The target is a Nocardiopsaceae nucleic-acid-binding protein implicated in transcription termination.

Target sequence: MSPRGRMGDNSAAPVRTCVGCKSKAAQSDLIRLALDGDAVVCDHARRLPGRGAYLHPDRRCWEAAQRRQVWPRVFRVKRALDISPAAEWFAAV

Starting nanobody, numbered sequentially: QLQLVESGGGLVQAGGSMRLSCAASRNVYFYLVGWHRQAPGKQRELVAKIILSRTNYADSVKGRFTISRDNTKNTVYLQMNSLKVEDTAVYYCAARDPDTLQSYWGQGTQVTVSS

Backbone model:
Amino acid sequence: MSPRGRMGDNSAAPVRTCVGCKSKAAQSDLIRLALDGDAVVCDHARRLPGRGAYLHPDRRCWEAAQRRQVWPRVFRVKRALDISPAAEWFAAV
Amino acid sequence: QLQLVESGGGLVQAGGSMRLSCAASRNVYFYLVGWHRQAPGKQRELVAKIILSRTNYADSVKGRFTISRDNTKNTVYLQMNSLKVEDTAVYYCAARDPDTLQSYWGQGTQVTVSS
Repeated sequence: MSPRGRMGDNSAAPVRTCVGCKSKAAQSDLIRLALDGDAVVCDHARRLPGRGAYLHPDRRCWEAAQRRQVWPRVFRVKRALDISPAAEWFAAV
Repeated sequence: QLQLVESGGGLVQAGGSMRLSCAASRNVYFYLVGWHRQAPGKQRELVAKIILSRTNYADSVKGRFTISRDNTKNTVYLQMNSLKVEDTAVYYCAARDPDTLQSYWGQGTQVTVSS
């Protein structure tokens, strides 16, 4: 039996790329965004299926993502998305 | 559903220190958690906030107050140093769920700074 105990002792926290500033960070340091229908919303509870996008909790990263219009590409969709719920959250951050 | 209970307020001499606690009924790591204060006759103002590993402060308290948290106790703290009479206020803990945008408020704790 391995001293590492269970098999696949790969418990390191996931690293994600912030879609705003393009820097890597631990997932626990980033806000998860997901689609709820056509809306881009925060989804830290992971209630929503599908692809997540990650951002620092920083208005500059939000603004950079907006300038690049990343949302259709990062979510792999070819339709208009409603960013209002996410924008409301990031206005407070 | 989320309950916030502030404690630690009271009377303190100017120049003194005090630590406020905000006990949450469950984990609030992903929430925007903030301390607000309201002095008599004034509008409530944000004092400090914490989200994930990032903190921000009002200019009036920068360098004197520190927001922090202990996730094992579901508690957010406000350490207040170099207290001034103008820091006298009711201090409220607030948390906002990023997923629902629902805000939750505690009942407040009085801080009185005597000269």

All structures and outcomes here are computed predictions, so experiments might show something different.

Is Y29W+I51L+P98Q worth making? Binder Tyr29 hydrogen-bonds to the backbone of target Ser28. Binder Ile51 touches target Pro57 and Trp89, and binder Pro98 meets target Cys42 and Trp89.

Result: Probably not; binding is predicted to fall sharply, so the starting design remains the baseline. No reliable binding arrangement emerges, and no single edit can be blamed.

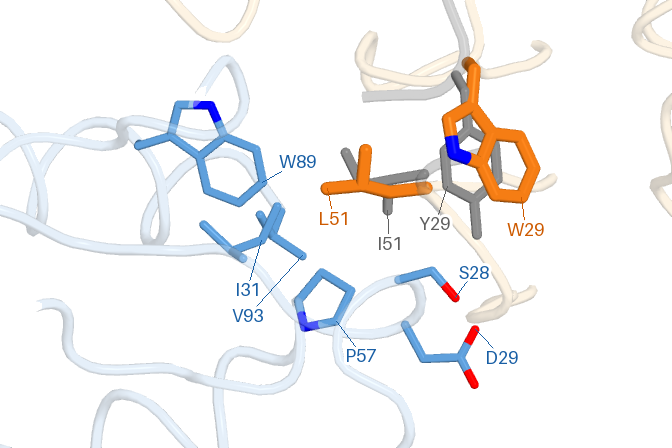
I51L and Y29W near target Ser28, Pro57 and Trp89, with old side chains gray, new ones orange and target residues blue. These views use one predicted model apiece and draw its polar contacts as dashes; the text follows the consensus of the predictions, so the two can differ.

How does P98L alone alter recognition of the target? The proline sits in the binder's CDR3 loop, against target Cys42 and Trp89.

Result: Predicted recognition worsens greatly. Leucine touches target His44 and Trp89, but binder Leu32 and Lys49 lose their contacts with target Ala92. Proline's rigidity may help position the binder.

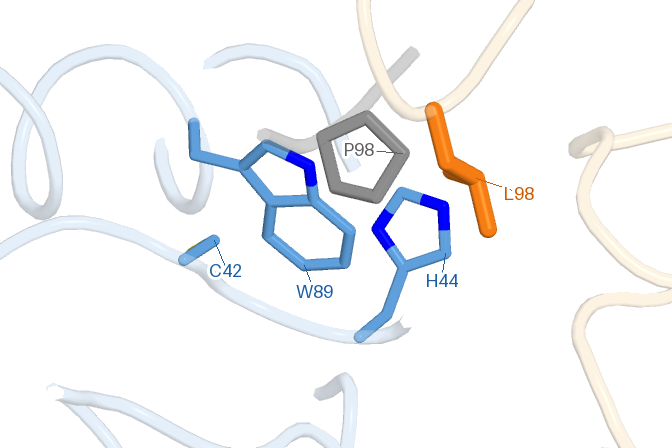
P98L beside target Cys42, His44 and Trp89.

Could S53T+R96S+L101R weaken the interaction? Binder Ser53 grazes target Asp29. Binder Arg96 and Leu101 both contact target Glu88 and Trp89, the arginine forming a salt bridge with the glutamate.

Result: Yes, it is predicted to weaken greatly, with no dependable placement of the binder. Losing the bridge and nearby packing could contribute.

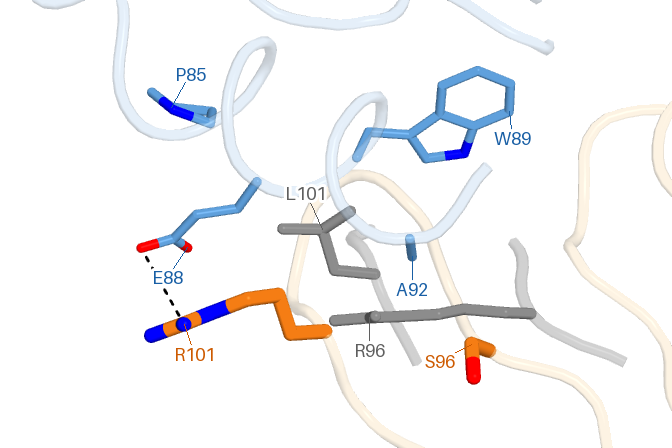
L101R and R96S near target Glu88 and Trp89.

Is F30T worth it? Binder Phe30, in CDR1, rests against target His44.

Result: Probably not; predicted binding drops steeply, and the complex has no trustworthy structure. Threonine is probably too small to replace the aromatic ring against histidine.

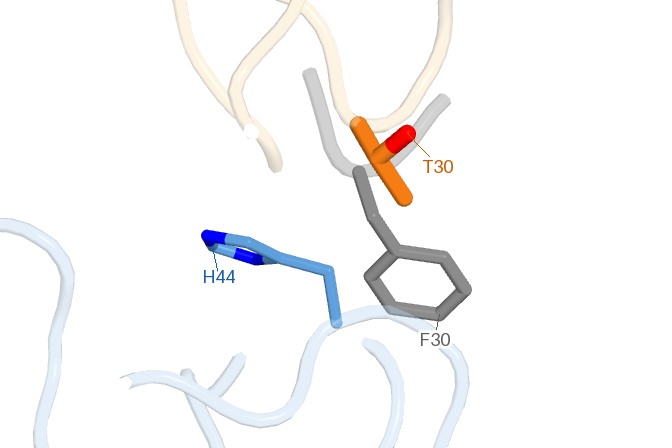
F30T beside target His44.

How does Y29S change recognition? This CDR1 tyrosine lies against target Ser28 and bonds to its backbone.

Result: Predicted recognition is about the same, and the baseline stays. Serine makes no lasting contact, suggesting that the tyrosine's contacts contribute little.

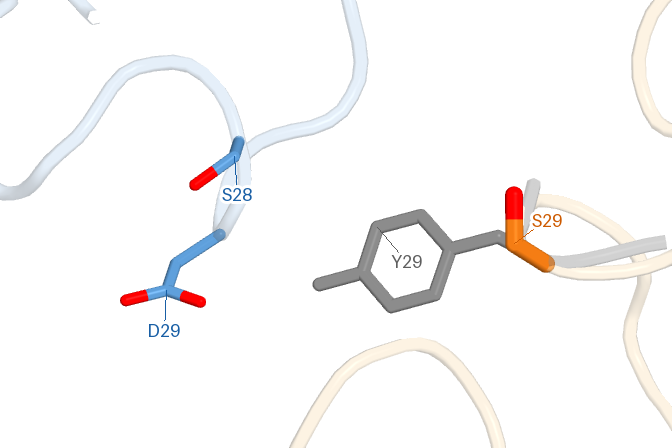
Y29S near target Ser28 and Asp29.

Could F30L+R54N+D99G weaken binding? Binder Phe30 touches target His44, binder Arg54 forms a salt bridge with target Asp58, and binder Asp99 hydrogen-bonds to the target backbone from Asp43 to Ala45.

Result: Yes, a large loss is predicted, with no convincing docked structure. Disturbing all three binding loops together may remove too much support.

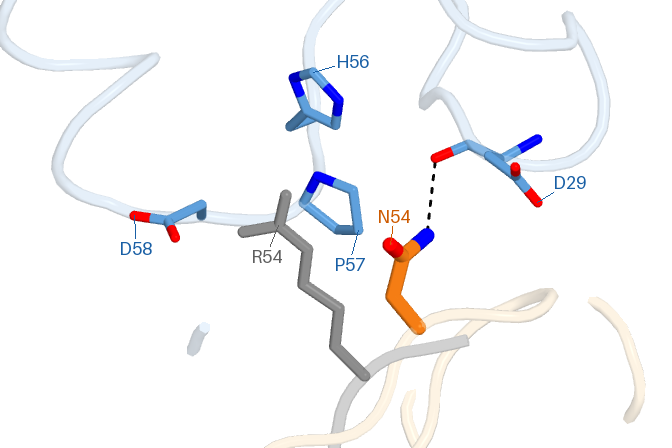
R54N near target His56, Pro57 and Asp58.

Is F30Y worth making? It adds a hydroxyl to the binder ring that meets target His44.

Result: Probably, yes. A gain in binding is predicted, and this variant becomes the baseline. Tyrosine keeps the histidine contact, while binder Ser53 gains a hydrogen bond to target Asp29. The new hydroxyl has no evident partner, so the benefit may be indirect.

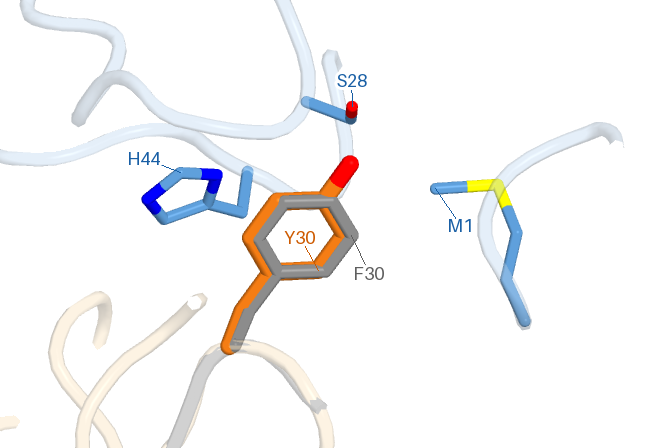
F30Y near target Ser28 and His44.

How does Y29R+L32V+L101K alter recognition? Binder Tyr29 bonds to the backbone of target Ser28. Binder Leu32 touches target Trp89 and Ala92, and binder Leu101 touches target Glu88 and Trp89.

Result: Predicted recognition improves, and all three edits join the baseline. The binder shifts: arginine keeps the backbone bond, valine meets target Val93, and lysine lies against target Ala92. Binder Tyr30 also reaches target Ile31, and binder Arg96 replaces Lys49 in bonding to the backbone of target Ala92. The new seating may explain the gain, which no one edit can claim.

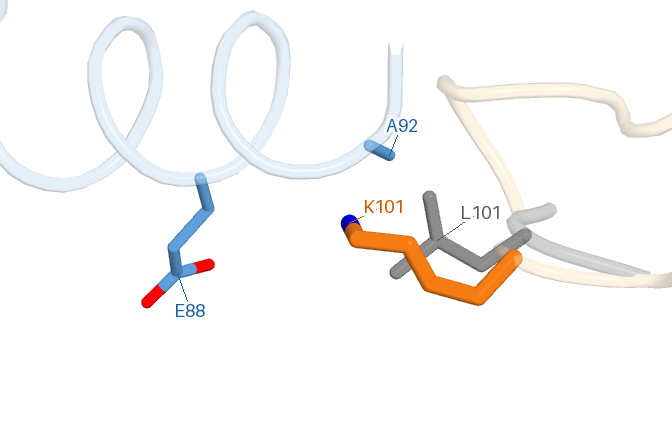
L101K near target Glu88 and Ala92, with the old binder laid onto the new pose.

Could R29K+Y30D+I51L weaken the interaction? Binder Arg29 bonds to target Ser28, binder Tyr30 covers target Ile31 and His44, and binder Ile51, in CDR2, meets target Pro57 and Trp89.

Result: Yes, weaker binding is expected. Neither lysine nor aspartate holds a steady contact, and leucine trades target Trp89 for Val93. A short, charged aspartate seems a poor substitute for a broad ring.

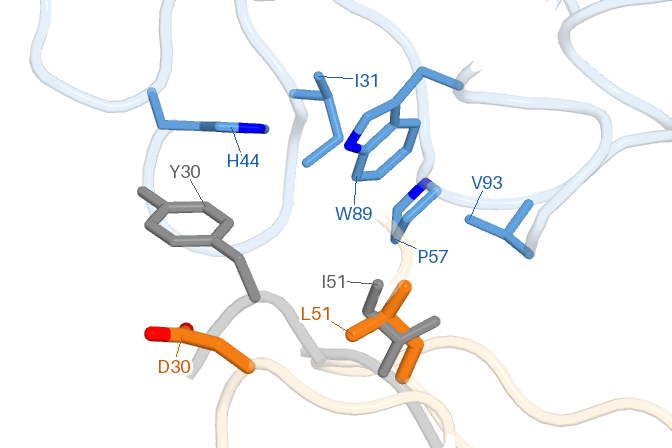
I51L and Y30D among target Ile31, His44, Pro57, Trp89 and Val93.

Is Y30N+I51Y+S53H worthwhile? Binder Tyr30 touches target Ile31 and His44, binder Ile51 touches target Pro57 and Trp89, and binder Ser53 rests on target Asp29.

Result: Probably not; predicted binding falls sharply. The new tyrosine adds target Val93, and histidine hydrogen-bonds to target Asp29. However, asparagine loses hold of the target, as does the backbone bond made by binder Arg29. Added contacts apparently do not guarantee a better fit.

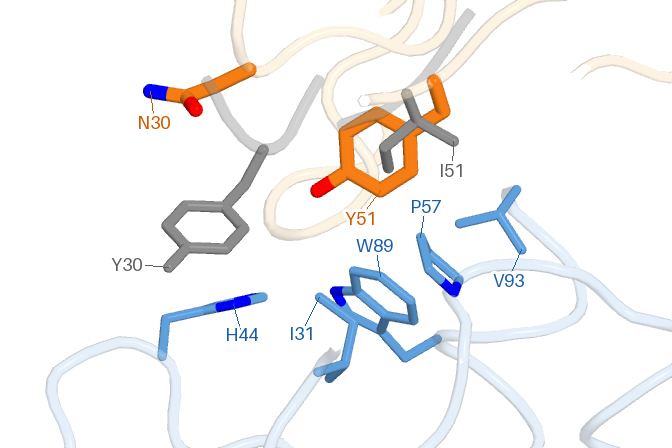
I51Y and Y30N among target Ile31, His44, Pro57 and Trp89.

How does V32Y+I51M+P98L affect recognition? Binder Val32 touches target Val93, binder Ile51 meets target Pro57 and Trp89, and binder Pro98 lies against target Trp89, Ala92 and Val93.

Result: Predicted recognition becomes much worse. Methionine and leucine keep those partners, but tyrosine finds none, and binder Lys49 and Arg96 lose their bonds to the target's C-terminal backbone. Extra bulk may unsettle this region.

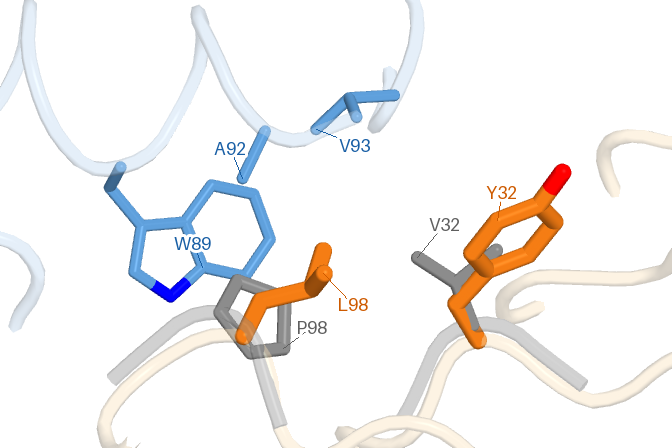
P98L and V32Y near target Trp89, Ala92 and Val93.

Could S53N+R54G+P98L weaken binding? Binder Ser53 touches target Asp29, binder Arg54 spans target His56 to Asp58, and binder Pro98 meets target Trp89, Ala92 and Val93.

Result: Yes, severe weakening is predicted. Asparagine hydrogen-bonds to target Asp29, but glycine gives up the arginine's packing and salt bridge, and binder positions 32 and 98 both lose target Val93. The proline edit is a plausible contributor, given its earlier effect alone.

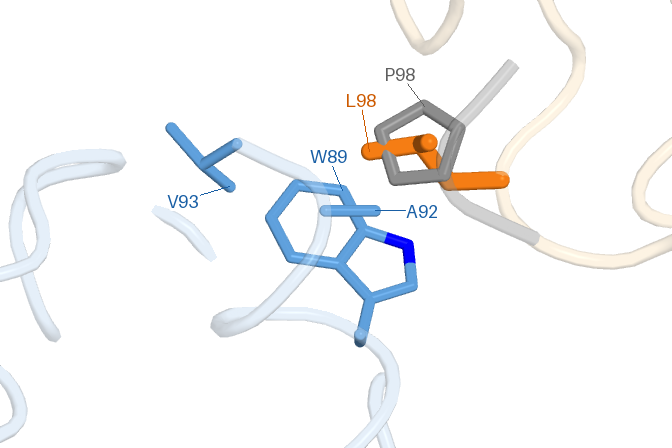
P98L beside target Trp89, Ala92 and Val93.

Is R54N+R96L+D99G worth it? Binder Arg54 pairs with target Asp58. Binder Arg96 bonds to the backbone of target Ala92 and sits near target Arg59, while binder Asp99 hydrogen-bonds to target His44 and Trp89.

Result: Probably, yes. Stronger binding is predicted, and the baseline takes all three edits. Asparagine bonds to the backbone of target Pro57, leucine rests on target Ala92, and glycine only brushes target Trp89. Binder Ser53 gains a hydrogen bond to target Asp29, and binder Lys101 one to the backbone of target Glu88. Relieving repulsion from target Arg59 may help. R54N and D99G appeared earlier in a losing variant, so the accompanying residues seem to matter.

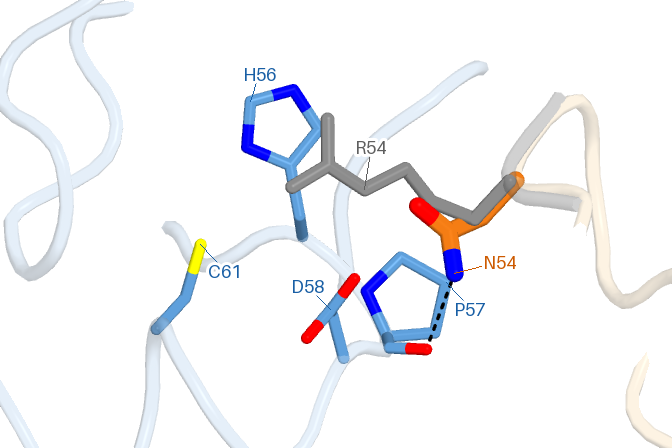
R54N beside target His56, Pro57 and Asp58.

How does Y30Q+L52Q+K101V alter recognition? Binder Tyr30 covers target Ile31 and His44, binder Leu52 touches target Asp29, Leu30 and Pro57, and binder Lys101 engages target Glu88 and Ala92.

Result: Modelled recognition worsens greatly. Neither glutamine keeps steady contact, and the binder docks differently, with valine against a patch including target Trp62 and Phe90. Polar amides probably cannot replace the lost hydrophobic packing.

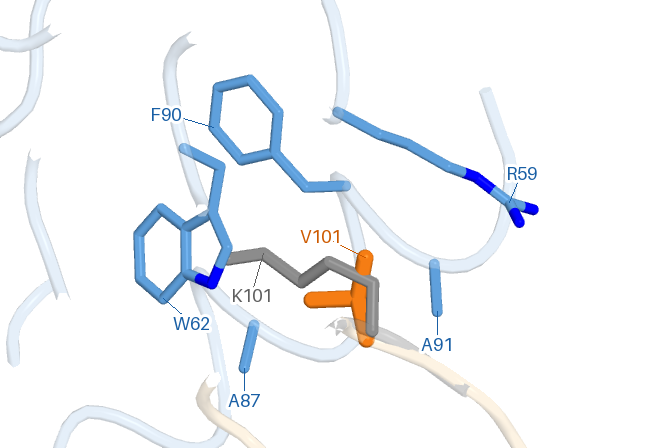
K101V near target Arg59, Trp62 and Phe90, with the old binder laid onto the new pose.

Could Y30H+L52M+N54H weaken the interaction? Binder Tyr30 meets target Ile31 and His44, binder Leu52 meets target Asp29, Leu30 and Pro57, and binder Asn54 bonds to that proline's backbone.

Result: Yes, a loss is predicted. Methionine adds target Ile31, but binder His30 loses it, and binder His54 bonds to target Asp58 instead of Pro57. These modest exchanges do not clearly explain the decline.

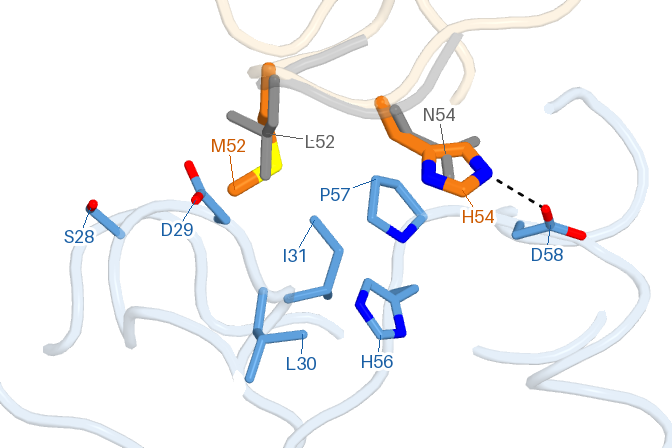
L52M and N54H near target Asp29, Ile31, Pro57 and Asp58.

Is N56E+P98L+K101A worth making? Binder Asn56, in CDR2, has no stable target partner. Binder Pro98 touches target Trp89 and Val93, and binder Lys101 engages target Glu88 and Ala92.

Result: Probably not; computed binding falls steeply, with no reliable arrangement to inspect. Losing proline's constraint and lysine's hydrogen bond could both contribute.

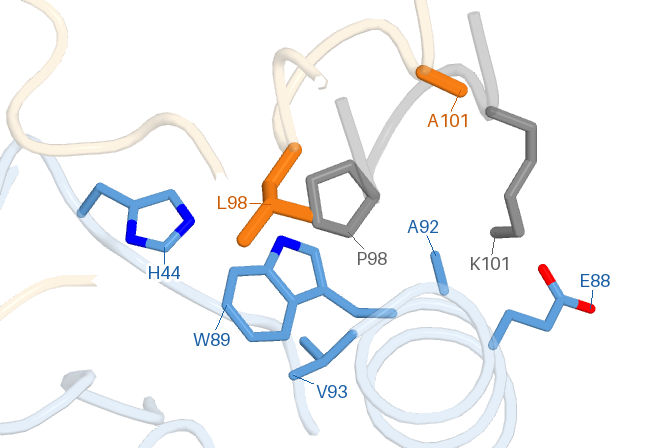
P98L and K101A near target Glu88, Trp89, Ala92 and Val93.

The best design overall carries Y29R+F30Y+L32V+R54N+R96L+D99G+L101K. It has a confidently modelled interface and is predicted to bind far better than the start.

Final sequence: QLQLVESGGGLVQAGGSMRLSCAASRNVRYYVVGWHRQAPGKQRELVAKIILSNTNYADSVKGRFTISRDNTKNTVYLQMNSLKVEDTAVYYCAALDPGTKQSYWGQGTQVTVSS

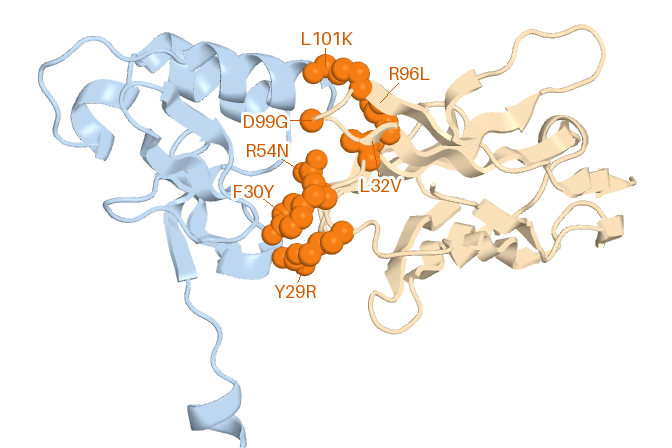
The final complex, with the target pale blue, the binder pale orange and side chains that differ from the start as orange spheres.

For this target, the predictions favor a hydrophobic core edged with hydrogen bonds. Single edits give the clearest guidance: keep a large aromatic, preferably tyrosine, at binder position 30 against target Ile31 and His44, and proline at binder position 98 against target Trp89. Binder position 29 seems more forgiving.

Combined edits suggest, less firmly, aliphatic side chains for the remaining core: binder Ile51 and Leu52 around target Pro57, and binder Val32 and Leu96 against target Val93 and Ala92. Around them, binder Lys49, Asn54 and Lys101 supply hydrogen bonds to the target backbone, and binder Ser53 to target Asp29. The predictions discourage small or strongly polar replacements at binder position 30, leucine at 98 and, more tentatively, extra bulk at 32 or 51, a polar side chain at 52, or positive charge near target Arg59.